The site on this STAS domain-containing protein from Nonomuraea posed a mixed chemical problem. Its largely helical surface placed leucine, isoleucine and valine side chains among serines, threonines and charged residues, so a binder had to cover nonpolar patches without burying polar groups unpartnered. The binder was a 121-residue nanobody. All structures and binding outcomes reported here came from models, and none was measured.

Target sequence: MLRVTVRRDRSAVVVALKGELDLHTQPLAEDAFAQVLTETAPHPSGVIADLSELTFCDSTGLSALISARHRLAADGRPLVLAGVHDRVTQVLSLTGLDRVFGCYATVAEAASALDQDG

Starting nanobody: QVQLQESGGGLVQPGGSLRLSCAASGRIYRIDISSWFRQAPGKEREFVAVAILGSGYTFYADSVQGRFTVSRDDAKNTVYLQMNSLKPEDTAVYYCAILAMDPRGKEYFYWGQGTQVTVSS

Residues are numbered sequentially along each chain, not by an antibody scheme. All edits were in the nanobody, whose binding loops are called CDR1, CDR2 and CDR3. Each variant was built on and compared with the baseline, the best design up to that point, which was initially the starting nanobody.

## Variant 1: positions 32, 50, 52 and 59

Computationally, the binder carrying Asp32 to His, Val50 to Trp, Ile52 to Ser and Phe59 to Leu bound very unfavorably compared with the baseline. It had no reliable placement on the target. In the baseline, Asp32 of CDR1 touched target Ser59, while in CDR2 Val50 met target Leu97, and Ile52 and Phe59 flanked target Ile66. Reshaping so much of a nonpolar patch may have spoiled the fit, but no single edit could be blamed.

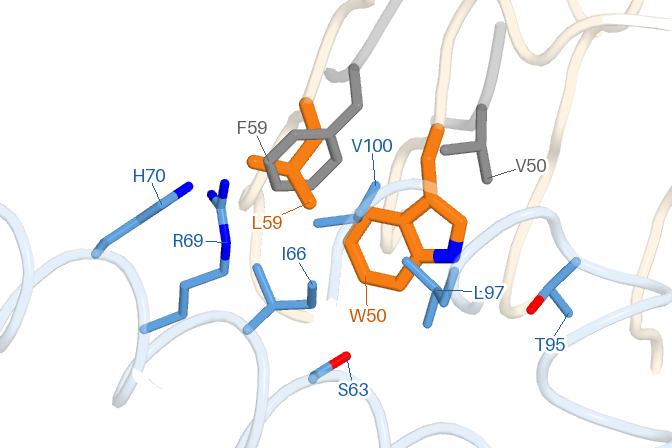
Phe59 to Leu and Val50 to Trp near target Ile66, Leu97 and Val100, with old side chains in gray, new ones in orange and target residues in blue. Only one of the repeated predictions is pictured each time, with dashes for its possible hydrogen bonds; some don't hold up in repeat predictions, and the text doesn't count them.

## Variant 2: positions 33, 55, 97 and 109

The variant combining Ile33 to Val, Ser55 to Arg, Ala97 to Val and Phe109 to Ile was expected to bind less avidly than the baseline. Arg55 in CDR2 gained a salt bridge to target Glu30 and a hydrogen bond to target Ser67. However, Val33 in CDR1 lost target Ser59, and Ile109 in CDR3 lost target Val91 and Thr95. Binder residue 97 only grazed target Leu94 in either form. The lost packing may have outweighed the polar gains.

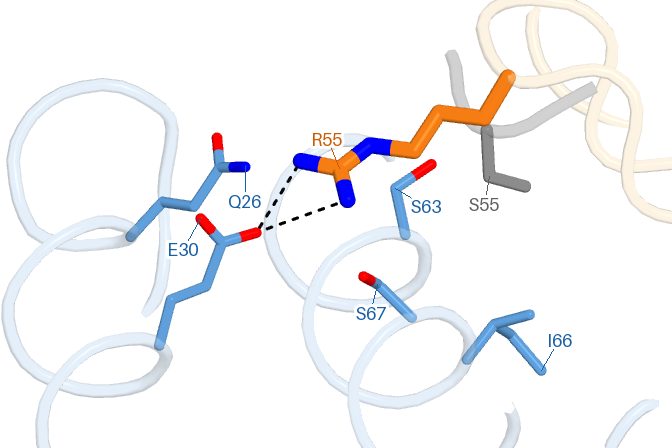
Ser55 to Arg, with target Glu30, Ser63 and Ser67.

## Variant 3: position 107

In the model, Glu107 to Asp seemed to hurt binding severely. The CDR3 glutamate had hydrogen-bonded to both the backbone and the side chain of target Ser59. The shorter aspartate kept the backbone bond alone and lay close to target Asp58. Repulsion between the carboxylates was a plausible cost, and binder Phe109 also lost contact with target Thr95.

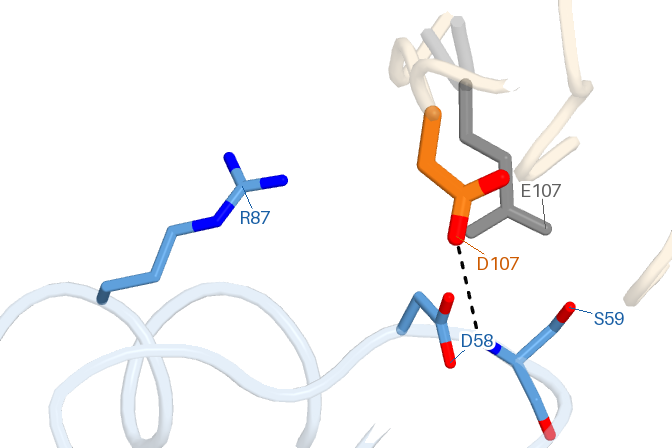
Glu107 to Asp, with target Asp58, Ser59 and Arg87.

## Variant 4: positions 57 and 107

Judged against the baseline, the variant with Tyr57 to Ile and Glu107 to Asp had a looser predicted hold on the target. Ile57 in CDR2 touched target Ile66, Ser67 and His70, as the tyrosine had. This time Asp107 kept both hydrogen bonds to target Ser59 and avoided target Asp58, though it packed less against the serine. The contacts offered no clear reason for the decline.

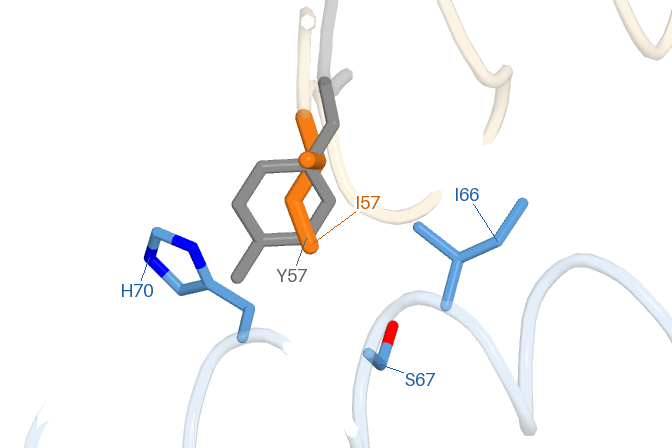
Tyr57 to Ile, with target Ile66, Ser67 and His70.

## Variant 5: position 55

After Ser55 to Leu, the binder showed a loss in predicted affinity relative to the baseline. The serine had touched only target Ser63, whereas leucine also reached target Ile66 and Ser67. Elsewhere, Phe37 in the binder's framework lost target Leu94. Wider local contact was thus no guarantee of improvement, perhaps because it shifted the fit elsewhere.

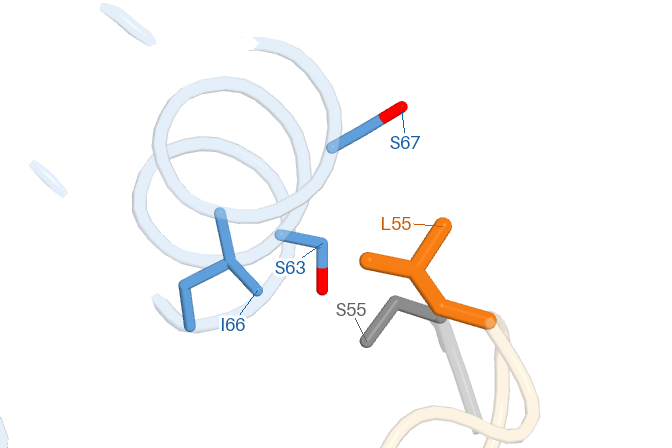
Ser55 to Leu, with target Ser63, Ile66 and Ser67.

## Variant 6: positions 32, 55, 101 and 107

The binder carrying Asp32 to Asn, Ser55 to Leu, Met101 to Arg and Glu107 to Asp was computed to bind favorably compared with the baseline. Met101 in CDR3 had made no lasting contact, but arginine formed a salt bridge with target Asp58 and hydrogen bonds to target Ser59 and Thr60. Asn32 also hydrogen-bonded to that serine, and Leu55 again spanned target Ser63, Ile66 and Ser67.

Asp107 kept both bonds to target Ser59 while lying near target Asp58. Adding the arginine and removing the charge at binder position 32 may have made this cluster of acids tolerable. Because Leu55 and Asp107 had each fared worse alone, the gain probably depended on Arg101, Asn32 or the combination. All four edits entered the baseline.

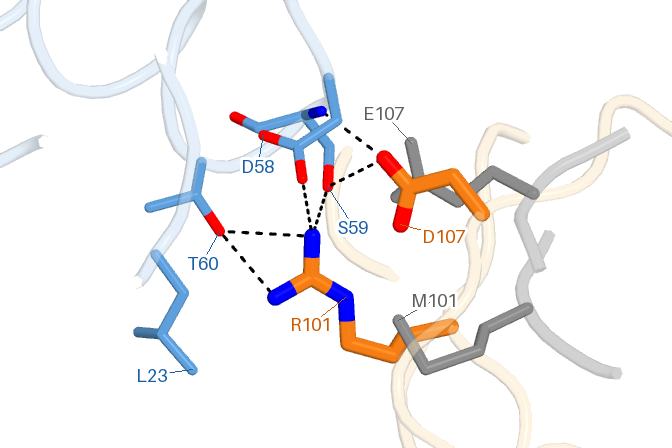
Glu107 to Asp and Met101 to Arg, with target Asp58, Ser59 and Thr60.

## Variant 7: position 50

The Val50 to Gln variant was predicted to bind much less avidly than the baseline. The model could not place it with confidence. Valine had rested against target Leu97, where a longer, polar amide would probably be crowded and short of hydrogen-bond partners. Together with the earlier tryptophan variant, this suggested a space suited to a small nonpolar side chain.

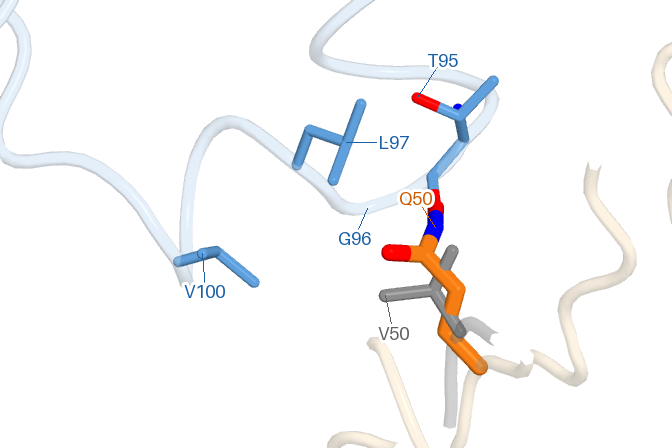
Val50 to Gln, with target Thr95, Gly96, Leu97 and Val100.

## Variant 8: position 107

Asp107 to Tyr appeared, computationally, to do serious harm to binding. No dependable bound arrangement emerged. The edit removed the like charge beside target Asp58, but also the carboxylate that hydrogen-bonded to target Ser59. A bulky ring was presumably a poor substitute for that compact acceptor.

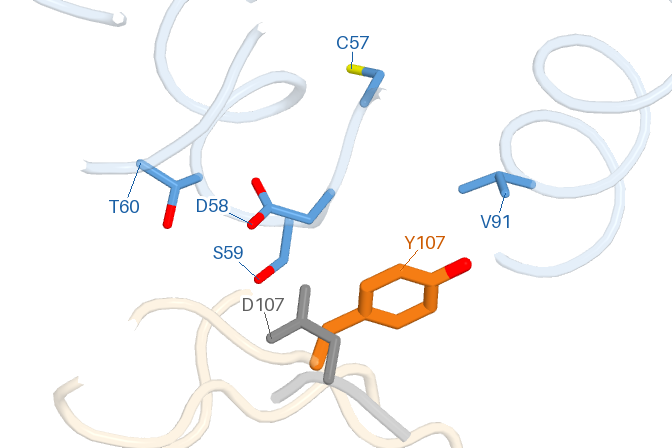
Asp107 to Tyr, with target Asp58, Ser59 and Thr60.

## Variant 9: positions 101 and 109

With Arg101 to Ile and Phe109 to Val, the modelled hold on the target was far looser than the baseline's. Ile101 merely brushed target Ser59 and Thr60, and the salt bridge to target Asp58 was gone. Val109 still touched target Leu94, as the phenylalanine had. Losing the arginine's polar network was the likelier cause, although the edits were not separated.

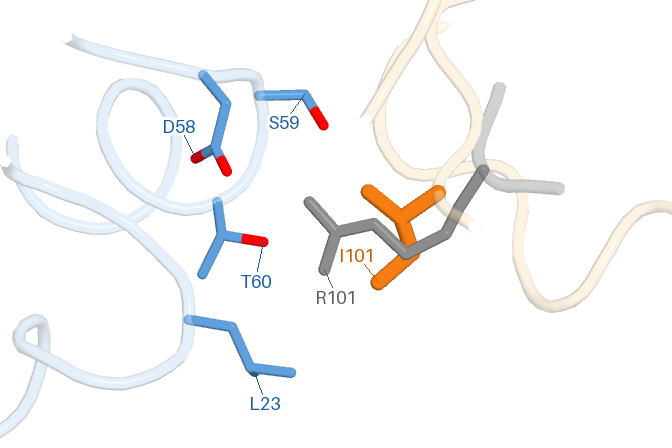
Arg101 to Ile, with target Asp58, Ser59 and Thr60.

## Variant 10: positions 101 and 107

Arg101 to Tyr and Asp107 to Tyr together brought a large loss in predicted affinity relative to the baseline. Tyr101 hydrogen-bonded to target Asp58 and Tyr107 lay against target Phe56 and Asp58, but neither bonded to target Ser59. Binder Ser35 also lost its hydrogen bond to the backbone of target Thr95, and binder Val50 left target Leu97. The rings seemed to disturb the interface well beyond their own loop.

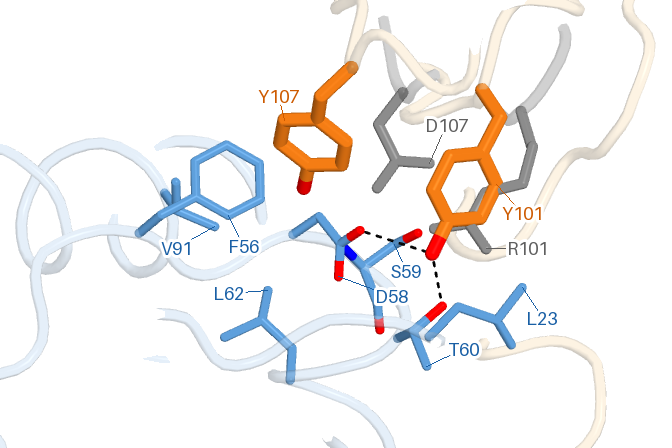
Asp107 to Tyr and Arg101 to Tyr, with target Phe56, Asp58, Ser59 and Thr60.

## Variant 11: positions 57 and 109

In the calculations, the binder carrying Tyr57 to Phe and Phe109 to Trp bound unfavorably compared with the baseline. Tyr57 had hydrogen-bonded to target His70 in this baseline. Phenylalanine, lacking the hydroxyl, left the histidine and lay against target Ile66 and Val100. Trp109 touched target Thr95 as well as Leu94. Either the lost histidine contact or the larger ring could have been responsible.

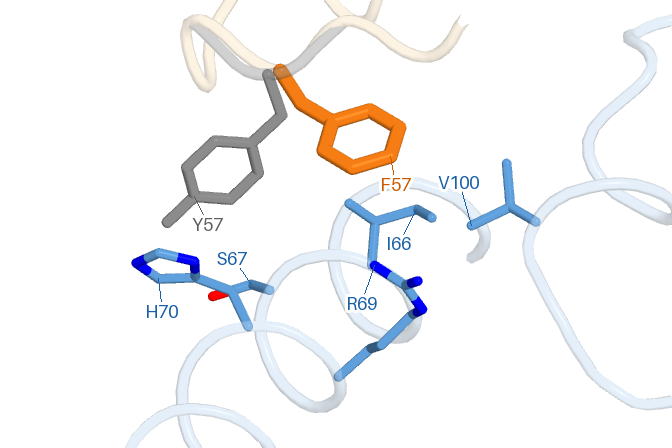
Tyr57 to Phe, with target Ile66, His70 and Val100.

## Variant 12: positions 59, 99, 101 and 109

The variant with Phe59 to Tyr, Leu99 to Phe, Arg101 to Thr and Phe109 to Ile was expected to bind less avidly than the baseline. In CDR3, Phe99 spread from target Ser59 to Asp58, Leu62, Val91 and Thr95, and Ile109 retained target Leu94. However, Thr101 gave up the salt bridge and hydrogen bonds, and binder Tyr59 lost target Ile66. The added packing apparently did not repay these losses.

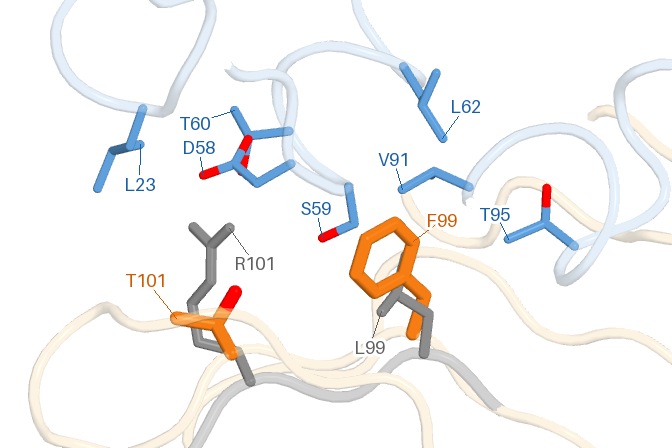
Leu99 to Phe and Arg101 to Thr, with target Asp58, Ser59, Leu62, Val91 and Thr95.

## Variant 13: position 59

By prediction, Phe59 to Val seemed to hurt binding. The binder's phenylalanine had bridged target Ile66 and Val100, whereas valine reached only the latter. Binder Leu55 also lost target Ser63. This single edit suggested that the ring's reach across both nonpolar residues mattered.

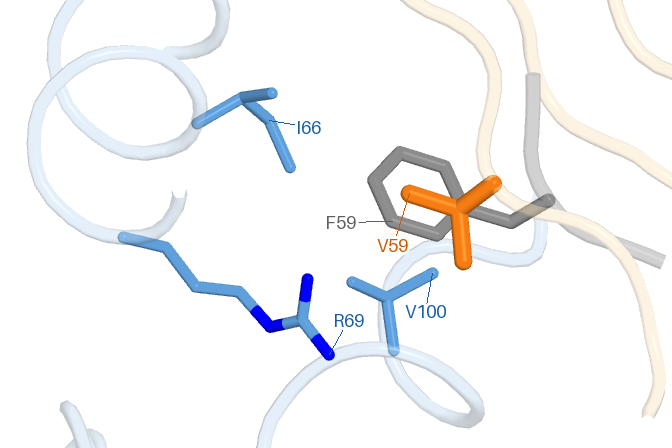
Phe59 to Val, with target Ile66, Arg69 and Val100.

## Variant 14: positions 52, 101, 107 and 109

Judged against the baseline, the variant with Ile52 to Met, Arg101 to Asn, Asp107 to Tyr and Phe109 to Arg had a much looser computed hold. Its position on the target was unresolved. The edits altered the residue touching target Ser63 and Ile66, removed both charged partners of target Ser59, and put a charge where phenylalanine had met target Leu94. Tyr107 had been very damaging alone, so little could be inferred about the others.

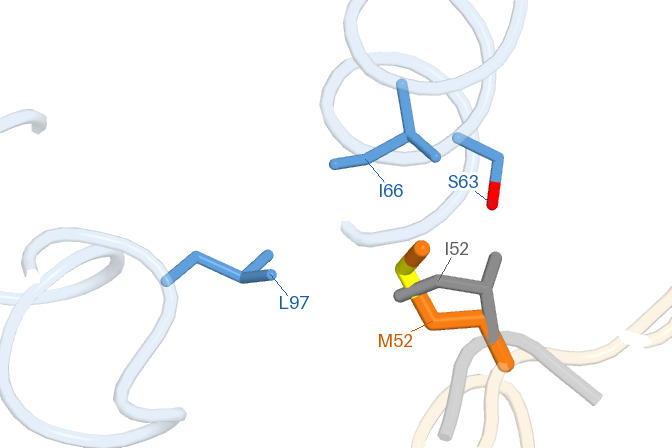
Ile52 to Met, laid onto the baseline's pose, with target Ser63, Ile66 and Leu97.

## Variant 15: positions 35 and 59

After Ser35 to Thr and Phe59 to Leu, the binder showed a large drop in predicted affinity from the baseline. Thr35 in CDR1 kept the hydrogen bond to the backbone of target Thr95 and added packing there. Binder Leu59, like valine before it, kept target Val100 but lost Ile66. That loss probably contributed, but the contacts did not account for the size of the drop.

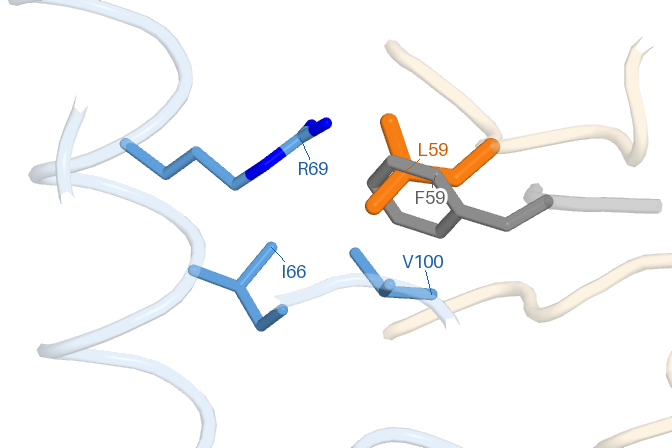
Phe59 to Leu, with target Ile66, Arg69 and Val100.

## Variant 16: position 33

Computationally, the binder carrying Ile33 to Arg bound far less favorably than the baseline. The model found no trustworthy way to seat it. Isoleucine had nestled among target Ser59, Leu62 and Thr95, and this compact, partly nonpolar space probably could not accommodate a long, charged side chain.

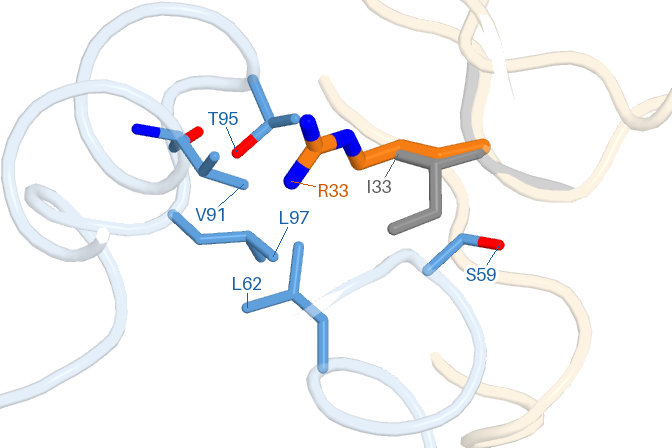
Ile33 to Arg, laid onto the baseline's pose, with target Ser59, Leu62 and Thr95.

## Variant 17: positions 57 and 108

The variant with Tyr57 to Ile and Tyr108 to His was predicted to bind more avidly than the baseline. Ile57 still touched target His70 but lost the hydrogen bond to it and the contact with target Ile66. Binder residue 108, in CDR3, had no stable target contact before or after. The contacts did not explain the gain, and Ile57 had earlier appeared in a variant that fared worse, so neither edit could be credited alone. Both were carried forward.

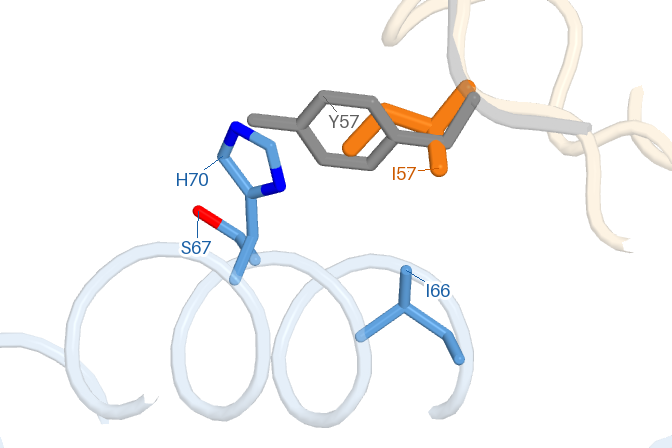
Tyr57 to Ile, with target Ile66, Ser67 and His70.

## Variant 18: position 30

In the model, Arg30 to Ser seemed to help binding relative to the baseline. Neither side chain at this CDR1 position made persistent contact with the target. An indirect effect on loop shape or overall charge was possible, but the contacts gave no explanation. The edit was kept.

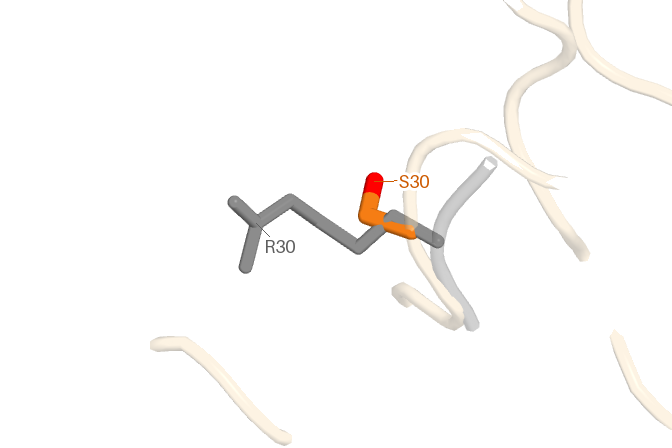
Arg30 to Ser, with no target residue near enough to be drawn.

## The final design and the site's preferences

Variant 18 was the best design overall, with a confidently modelled interface and predicted binding far better than that of the starting nanobody. It carried Arg30 to Ser, Asp32 to Asn, Ser55 to Leu, Tyr57 to Ile, Met101 to Arg, Glu107 to Asp and Tyr108 to His.

Final nanobody: QVQLQESGGGLVQPGGSLRLSCAASGRIYSINISSWFRQAPGKEREFVAVAILGLGITFYADSVQGRFTVSRDDAKNTVYLQMNSLKPEDTAVYYCAILARDPRGKDHFYWGQGTQVTVSS

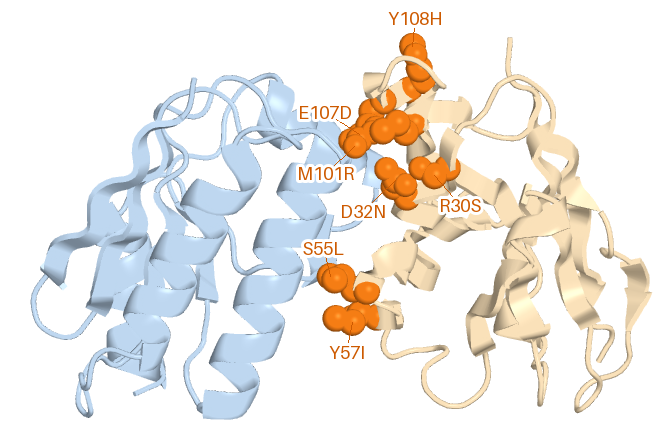
The whole final complex, with the target in pale blue, the binder in pale orange and the side chains that differ from the start as orange spheres.

Around target Asp58, Ser59 and Thr60, the predictions favored a polar network on the binder: arginine at 101, asparagine at 32 and a carboxylate at 107. Every variant that replaced Arg101 fared worse, although each also carried other edits. Asp107, like Leu55, was favored only in a combination that included Arg101 and Asn32.

Across the rest of the site, they favored keeping the original fit. Binder Ile33 lay against target Leu62 and Thr95, Val50 against target Leu97, Ile52 against target Ile66, and Phe59 across target Ile66 and Val100. Binder Phe109 covered target Leu94, Ser35 bonded to the backbone of target Thr95, and framework Phe37 and Phe47 flanked target Gly96. The evidence was most direct for a compact nonpolar side chain at binder positions 33 and 50 and a phenyl ring at 59. The preferences for Ser30, Ile57 and His108 remained unexplained.

The predictions argued against long polar or charged side chains at binder positions 33 and 50, a smaller side chain at 59, and tyrosine at 107. They also disfavored bringing an acid close to target Asp58 without a compensating positive charge, and trading the polar network there for extra packing.